Mutational trials on a nanobody against ribosomal protein uL29

The target is large ribosomal subunit protein uL29 from the unclassified Parcubacteria group: MKQKKVRERTDDDLRDLFIQLKERLRVLRFDLAAGKVKNVREIRSVKKDIARILTEIRSRNKKQEASDK

The starting nanobody, numbered sequentially along its chain, is: QVQLVETGGGLVQAGGSLRLSCAASGNISSFPILGWYRQAPGKQRELVAAITSFGSAFYADSVQGRFTISRDNAKNAVYLQMNSLTPEDTAVYFCNAVGLGPSLGGEVEDYWGQGTQVTVSS

Computed backbone of the complex, before any changes:
């Protein structure tokens, strides 16, 4: 998922997408440990998507803190 | 490295309430996602609640309306208020912080506490 698409999502969508991807990553890592090594590229891709989401959440928090009274 | 320490667990009767606290050694305001997971004997660890740095909270269906996650940046802590407890809530509860590592490019890092036991008797 490109950073542009991450920035287009609402705060609630980012939260929900993070939860979905974290669960997906947990399943993929469990499968890898069990010797079902079919989706190493998917693990890498999901990790990148999670990092982009966390970056965007942190960026929005900085903007929100600046606007809070 | 971030260390997380849970407190507030214990034995409580069904219908009762508990408040779990998670103290962090690092600044929790830097974590995009903080959460609580639980693990009952013989089961996989499951997400109970999560909160973003901008205050957006998620709850598992089984706890919606009974549990409230909150963060207090001034006290550098995350809380889980648990009301209307049932024996099915019995588990070890883990605090979780998810952030980006300090290295160039930043990798996703999960930090976990040691857990605190919650036991709900009927």
């Amino acid at each position: 998922m490109k950073q542009k698409k991450v920035r287009e999502r609402t705060d609630d969508d980012l939260r929900d997408l993070f939860i979905q991807l974290k669960e997906r990553l947990r399943v993929l890592r469990f499968d890898l440990a069990a010797g079902k090594v079919k989706n190493v590229r998917e693990i890498r891709s999901v990790k990148k998507d999670i990092a982009r989401i966390l970056t965007e959440i942190r960026s929005r928090n900085k903007k929100q803190e600046a606007s809070d009274k | 490295q971030v260390q997380l320490v849970e407190t507030g667990g214990g034995l409580v009767q069904a219908g009762g309430s508990l408040r779990l606290s998670c103290a962090a050694s690092g600044n929790i305001s830097s974590f995009p996602i903080l959460g609580w997971y639980r693990q009952a004997p013989g089961k996989q660890r499951e997400l109970v609640a999560a909160i973003t740095s901008f205050g957006s909270a998620f709850y598992a269906d089984s706890v919606q309306g009974r549990f409230t996650i909150s963060r207090d940046n001034a006290k550098n802590a995350v809380y889980l208020q648990m009301n209307s407890l049932t024996p099915e809530d019995t588990a070890v509860y883990f605090c979780n912080a998810v952030g980006l590592g300090p290295s160039l490019g930043g990798e996703v890092e999960d930090y976990w506490g040691q857990g605190t036991q919650v036991t709900v008797s009927s």

All structures and effects on binding described here come from computational prediction, not from laboratory measurement.

Trial 1 combines P32L in CDR1 with S56T in CDR2. Binder P32 packs against target L54 and I57, while S56 hydrogen-bonds to target D12 and R15. The variant ranks far lower than the starting design, which remains the current lead. No reliable binding pose emerges, and either the lost proline rigidity or the added methyl group could be responsible.

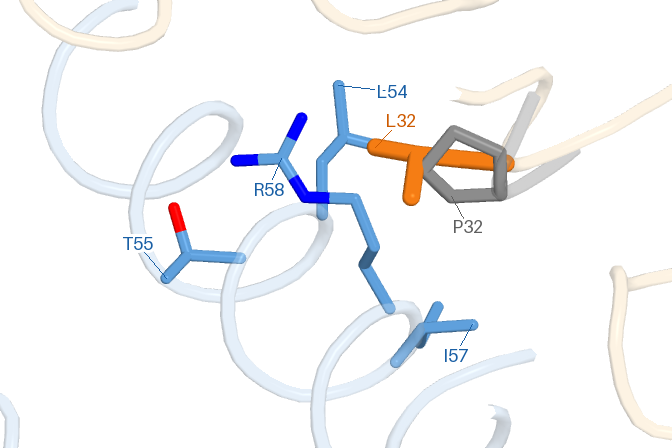
P32L superposed on the earlier pose near target L54 and I57, with the old side chain gray, the new one orange and target residues blue. Throughout, dashed lines are the polar contacts of just the one model drawn; the description keeps to bonds found in a majority of the models.

Trial 2 makes F54Y and D110S. Binder F54 rests on target D11 and I57, and D110, in CDR3, forms a salt bridge with target K22. Predicted binding is much weaker, and the model cannot place the nanobody with confidence. Serine cannot supply the charge that pairs with the lysine, although the tyrosine hydroxyl may also interfere.

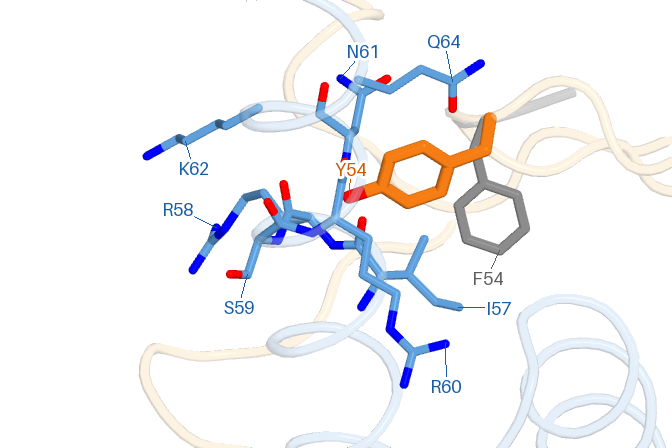
F54Y superposed near target I57, R60 and N61.

Trial 3 pairs S29I, at a serine that only grazes target N61, with F54E, at the ring lying on target D11 and I57. This design ranks lower and has no dependable pose. Glutamate may be a poor substitute between an acidic residue and a hydrophobic one.

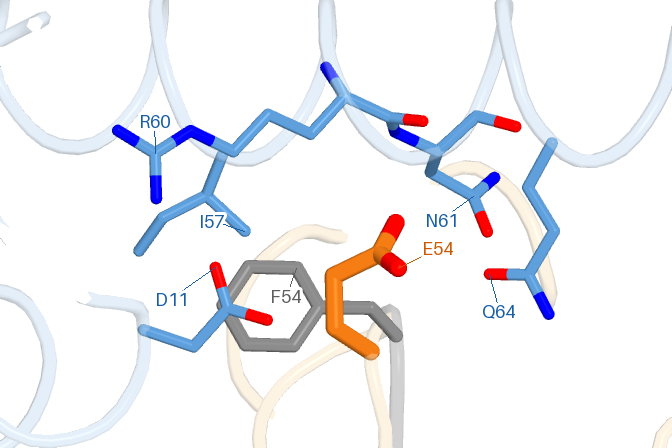
F54E beside target D11, I57 and R60.

In trial 4, S53T alters a serine lying against target N61, and V98R replaces a CDR3 valine touching target F18 and L54. The pair is predicted to be very harmful, leaving the complex uncertain. A long, charged arginine plausibly fits badly on that hydrophobic patch, close to the positive target K22.

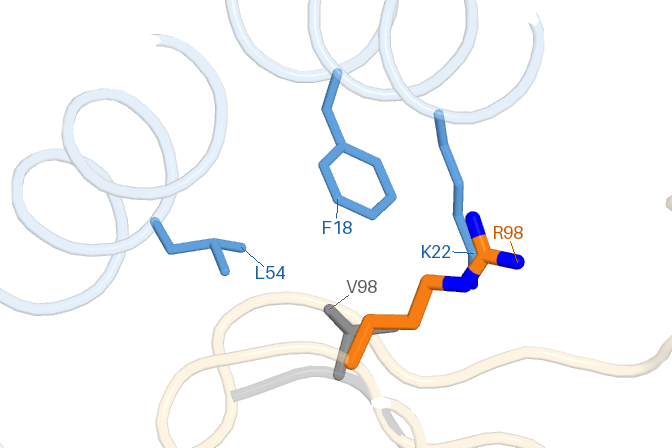
V98R superposed near target F18, K22 and L54.

Trial 5 returns to the binder's contacts with target D11 and I57 and with target K22, through F54V and D110L respectively. The design ranks far lower, without a convincing pose. Leucine cannot form the salt bridge, and valine may be too short to replace the ring.

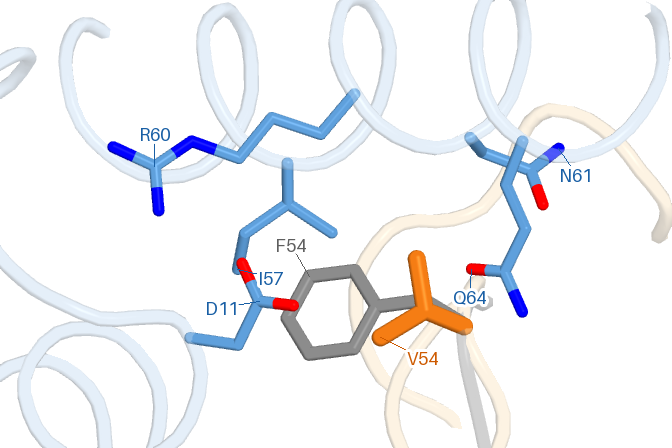
F54V superposed near target D11, I57 and N61.

Trial 6 combines F54L, again facing target D11 and I57, with L100I, at a CDR3 leucine that covers target A51, L54 and T55. Predicted binding is much stronger, and this becomes the current lead. Binder L54 keeps both earlier partners and adds target R60 and N61, while I100 trades target T55 for R58. Reshaped hydrophobic side chains seem to fit the helix more closely, though neither mutation can be credited alone.

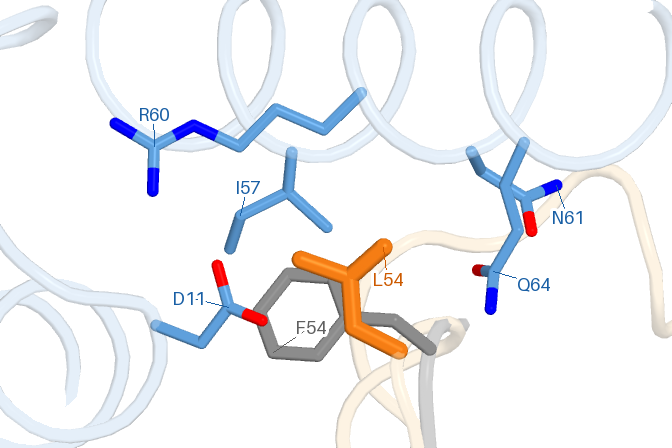
F54L among target D11, I57, R60 and N61.

Trial 7 introduces S30R and I33V in CDR1, where S30 has no consistent partner and I33 touches target F18. The variant ranks higher and takes over as the current lead. V33 still meets target F18, R30 brushes target R58, and binder T52 gains contact with target I57. The smaller valine may let the neighboring loop settle closer, but these modest changes do not clearly explain the gain.

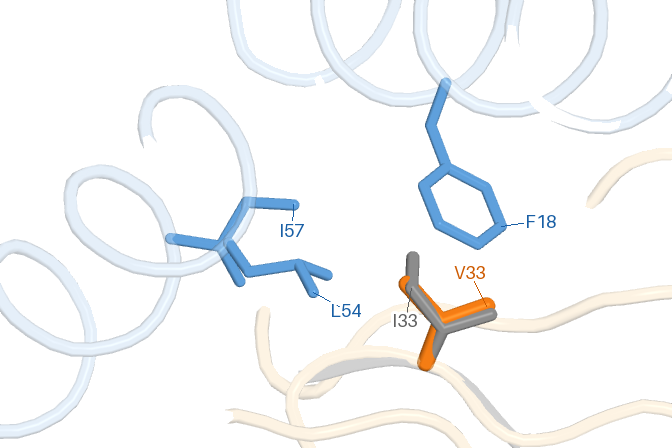
I33V near target F18, L54 and I57.

Trial 8 tests L54R and G106L. Binder L54 sits among target D11, I57, R60 and N61, whereas G106 only skims target A51. The mutations are predicted to be very harmful, and no trustworthy pose is found. Arginine might be repelled by target R60, and leucine could restrict a loop that relies on glycine's flexibility.

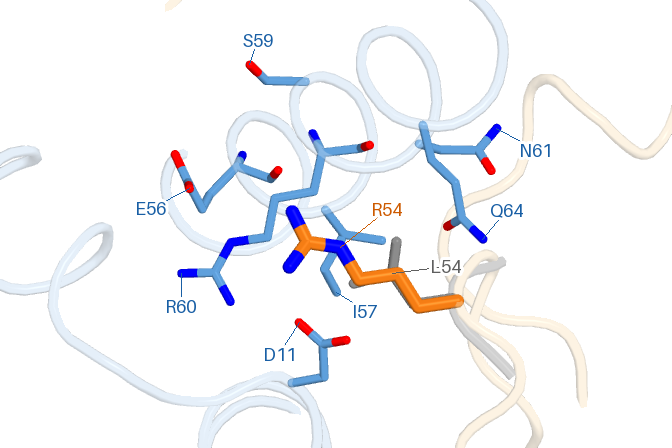
L54R superposed near target D11, I57 and R60.

In trial 9, L54I changes the same binder leucine, and I100E replaces a side chain that in the current lead touches target A51, L54 and T55. The result ranks far lower. Binder I54 loses target I57, E100 retains only a faint contact with target T55, and the hydrogen bonds from binder Y37 and N96 to target K22 disappear. Poorer hydrophobic packing at both sites probably disturbs the wider interface.

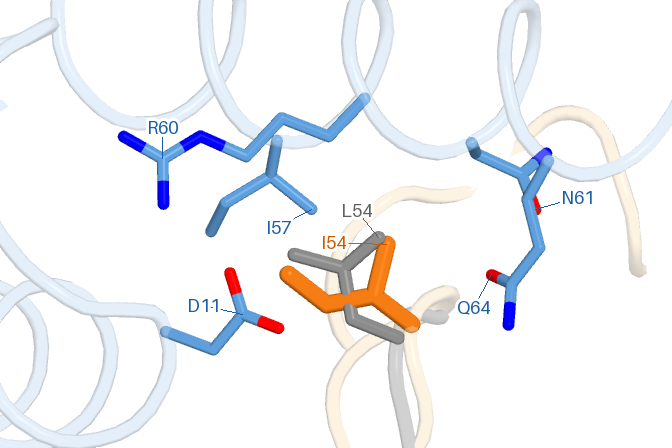
L54I beside target D11, I57, R60 and N61.

Trial 10 applies T52D and I100G. Binder T52 lies against target R15 and I57, and I100 against target A51, L54 and T55. Predicted binding is far weaker, with the pose unresolved. Glycine removes a packing side chain altogether, and any attraction between aspartate and target R15 appears insufficient to compensate.

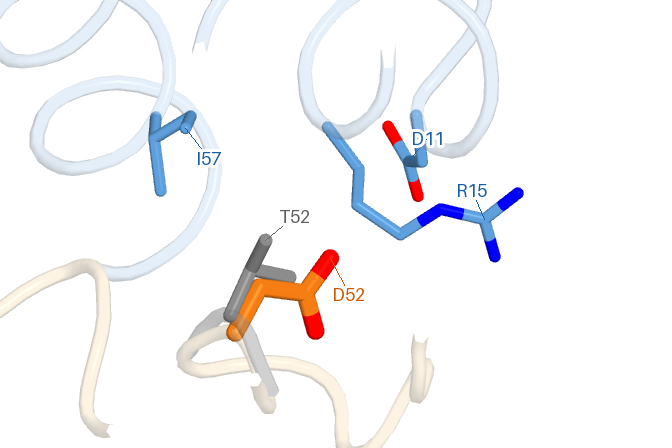
T52D superposed near target D11, R15 and I57.

Trial 11 joins F58E, at a CDR2 ring resting on target R15 and I19, to V98L, at the valine on target F18 and L54. The design ranks well below the current lead and yields no reliable complex. Glutamate gives up a broad nonpolar surface, while leucine may crowd a space suited to valine.

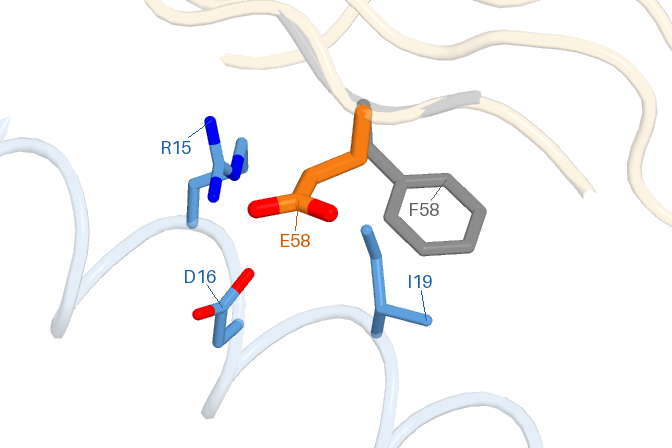
F58E superposed near target R15, D16 and I19.

Trial 12 makes P32D and V108I. Binder P32 touches target L54 and I57, and V108, in CDR3, touches target I50, A51 and L54. The pair is predicted to be helpful, giving a new current lead. D32 leaves target I57 but keeps target L54 and forms a salt bridge with target R58, while I108 extends its packing to target K47. Charge pairing and the extra nonpolar reach could both contribute.

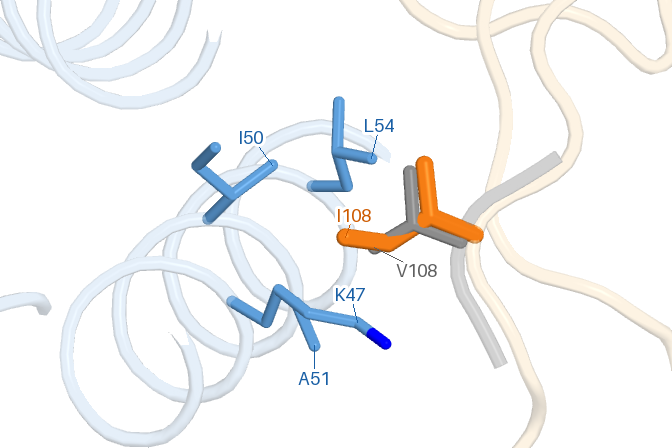
V108I against target K47, I50, A51 and L54.

Trial 13 combines R30S with S56R. In the current lead, R30 makes a backbone hydrogen bond to target R58, and S56 hydrogen-bonds to target D12 and R15. The variant ranks far lower. S30 has no stable partner, R56 merely grazes target N61 and Q64, and binder T52 and S53 lose their contacts. New interactions with target R26 and R29, among others, suggest that the nanobody shifts, perhaps because arginine cannot fit beside target R15.

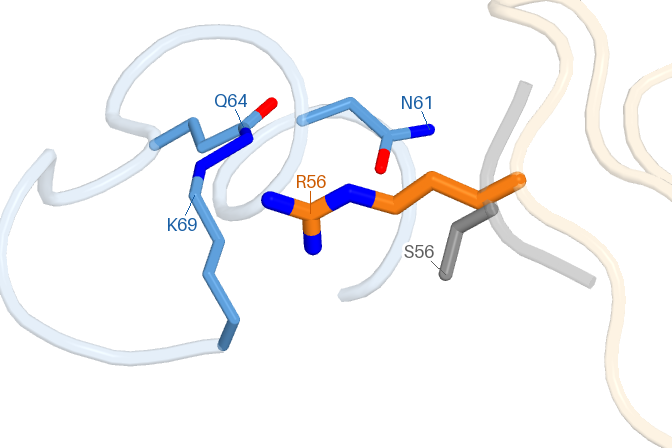
S56R near target N61 and Q64, with the old binder superposed on the new pose.

Trial 14 introduces R30V, at the residue bonded to target R58, and G99P, at a CDR3 glycine lightly touching target L54 and R58. Predicted binding is much weaker, and the placement is uncertain. Proline may force an unsuitable loop shape, though the loss of R30 could also matter.

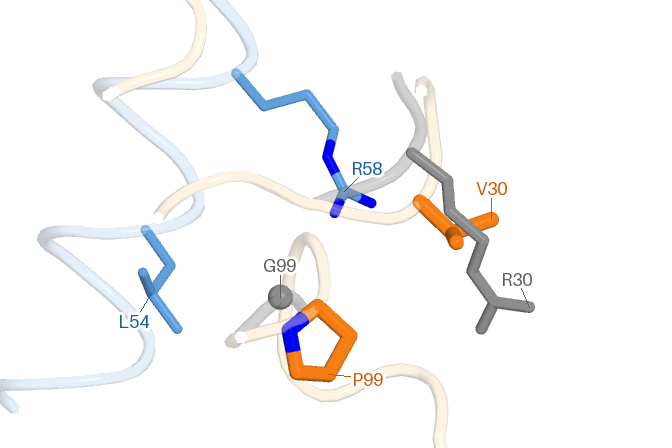
G99P and R30V superposed near target L54 and R58.

Trial 15 brings together S56T and D110S, altering the hydrogen-bond partner of target D12 and R15 and the salt-bridge partner of target K22. It ranks far lower, with no credible pose. Both polar anchors may be exacting, but neither mutation has been tested alone.

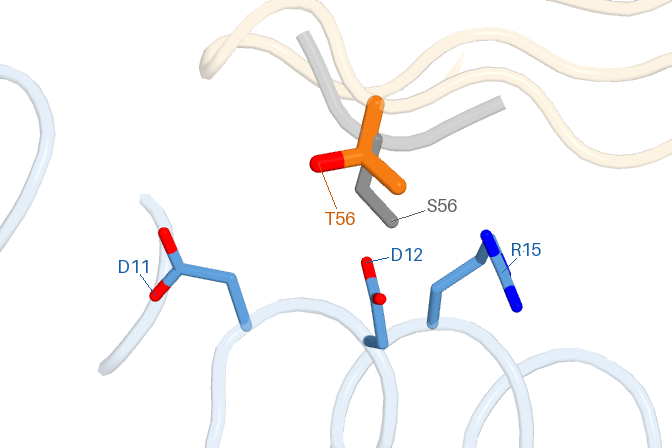
S56T superposed near target D11, D12 and R15.

In trial 16, V33F enlarges the side chain on target F18, and D110Q neutralizes the partner of target K22. Together they are predicted to be very harmful, and the model settles on no clear pose. The ring may be too bulky, and glutamine can hydrogen-bond but cannot pair charges.

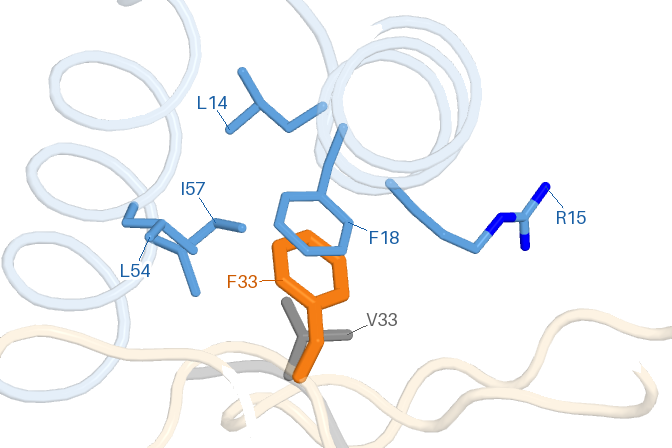
V33F superposed near target F18, L54 and I57.

Trial 17 restores two starting residues through D32P and L54F. D32 pairs with target R58, and binder L54 touches target D11, I57, R60 and N61. Predicted binding is far weaker. Proline regains target I57 but loses the salt bridge, phenylalanine misses target R60 and N61, and the backbone hydrogen bonds from binder R30 and I100 to target R58 vanish. This suggests that at least one of the two reversed mutations matters considerably.

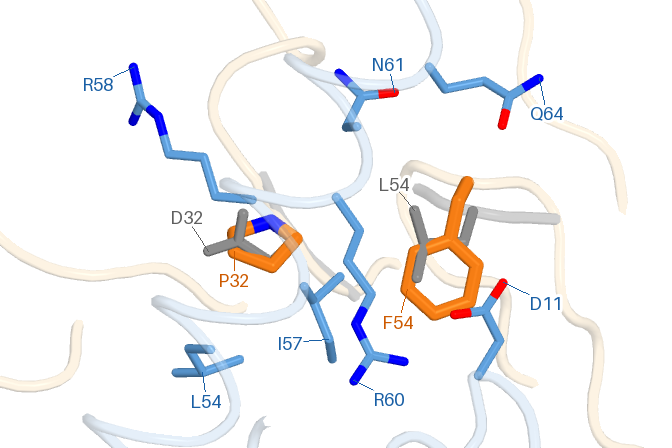
L54F and D32P near target D11, I57, R58 and R60.

Trial 18 makes D32S and V33T, where D32 meets target L54 and R58 and V33 meets target F18. The variant ranks far lower and lacks a reliable pose. Serine forfeits the charge pair, and threonine probably suits the aromatic neighbor less well than valine does.

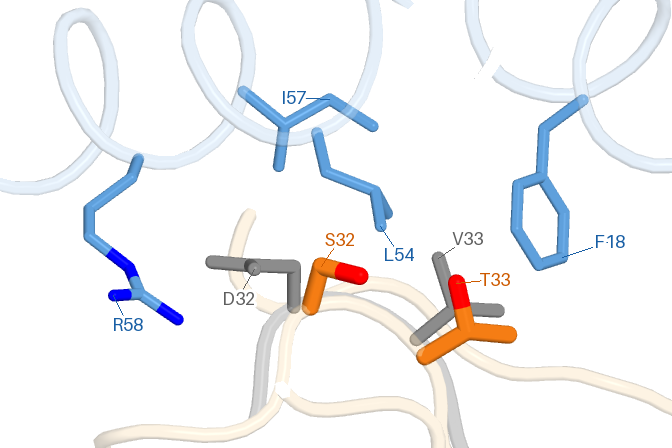
D32S and V33T superposed near target F18, L54 and R58.

The best design overall comes from trial 12 and carries S30R, P32D, I33V, F54L, L100I and V108I. It ranks far higher than the start, with a confidently predicted interface, and its sequence is: QVQLVETGGGLVQAGGSLRLSCAASGNISRFDVLGWYRQAPGKQRELVAAITSLGSAFYADSVQGRFTISRDNAKNAVYLQMNSLTPEDTAVYFCNAVGIGPSLGGEIEDYWGQGTQVTVSS

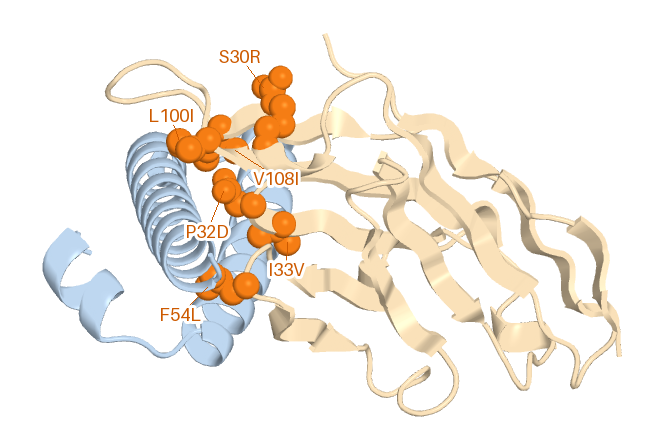
The final complex, with the target pale blue, the binder pale orange and side chains that differ from the start as orange spheres.

Although every mutation was tested in a pair, the predictions favor a consistent pattern. The hydrophobic surface formed by target F18, I50, A51, L54 and I57 suits aliphatic side chains: valine at binder positions 33 and 98, leucine at 54, and isoleucine at 100 and 108. Binder L47 and F58 cover target I19. Around this core, the predictions favor aspartates at binder positions 32 and 110, facing target R58 and K22, and a small serine at 56 for target D12 and R15. They also favor keeping binder R30, T52 and S53. They disfavor charged residues at binder positions 54, 58, 98 and 100, extra bulk at 33, 56 and 98, replacement of the CDR3 glycines at 99 and 106, and loss of either salt bridge.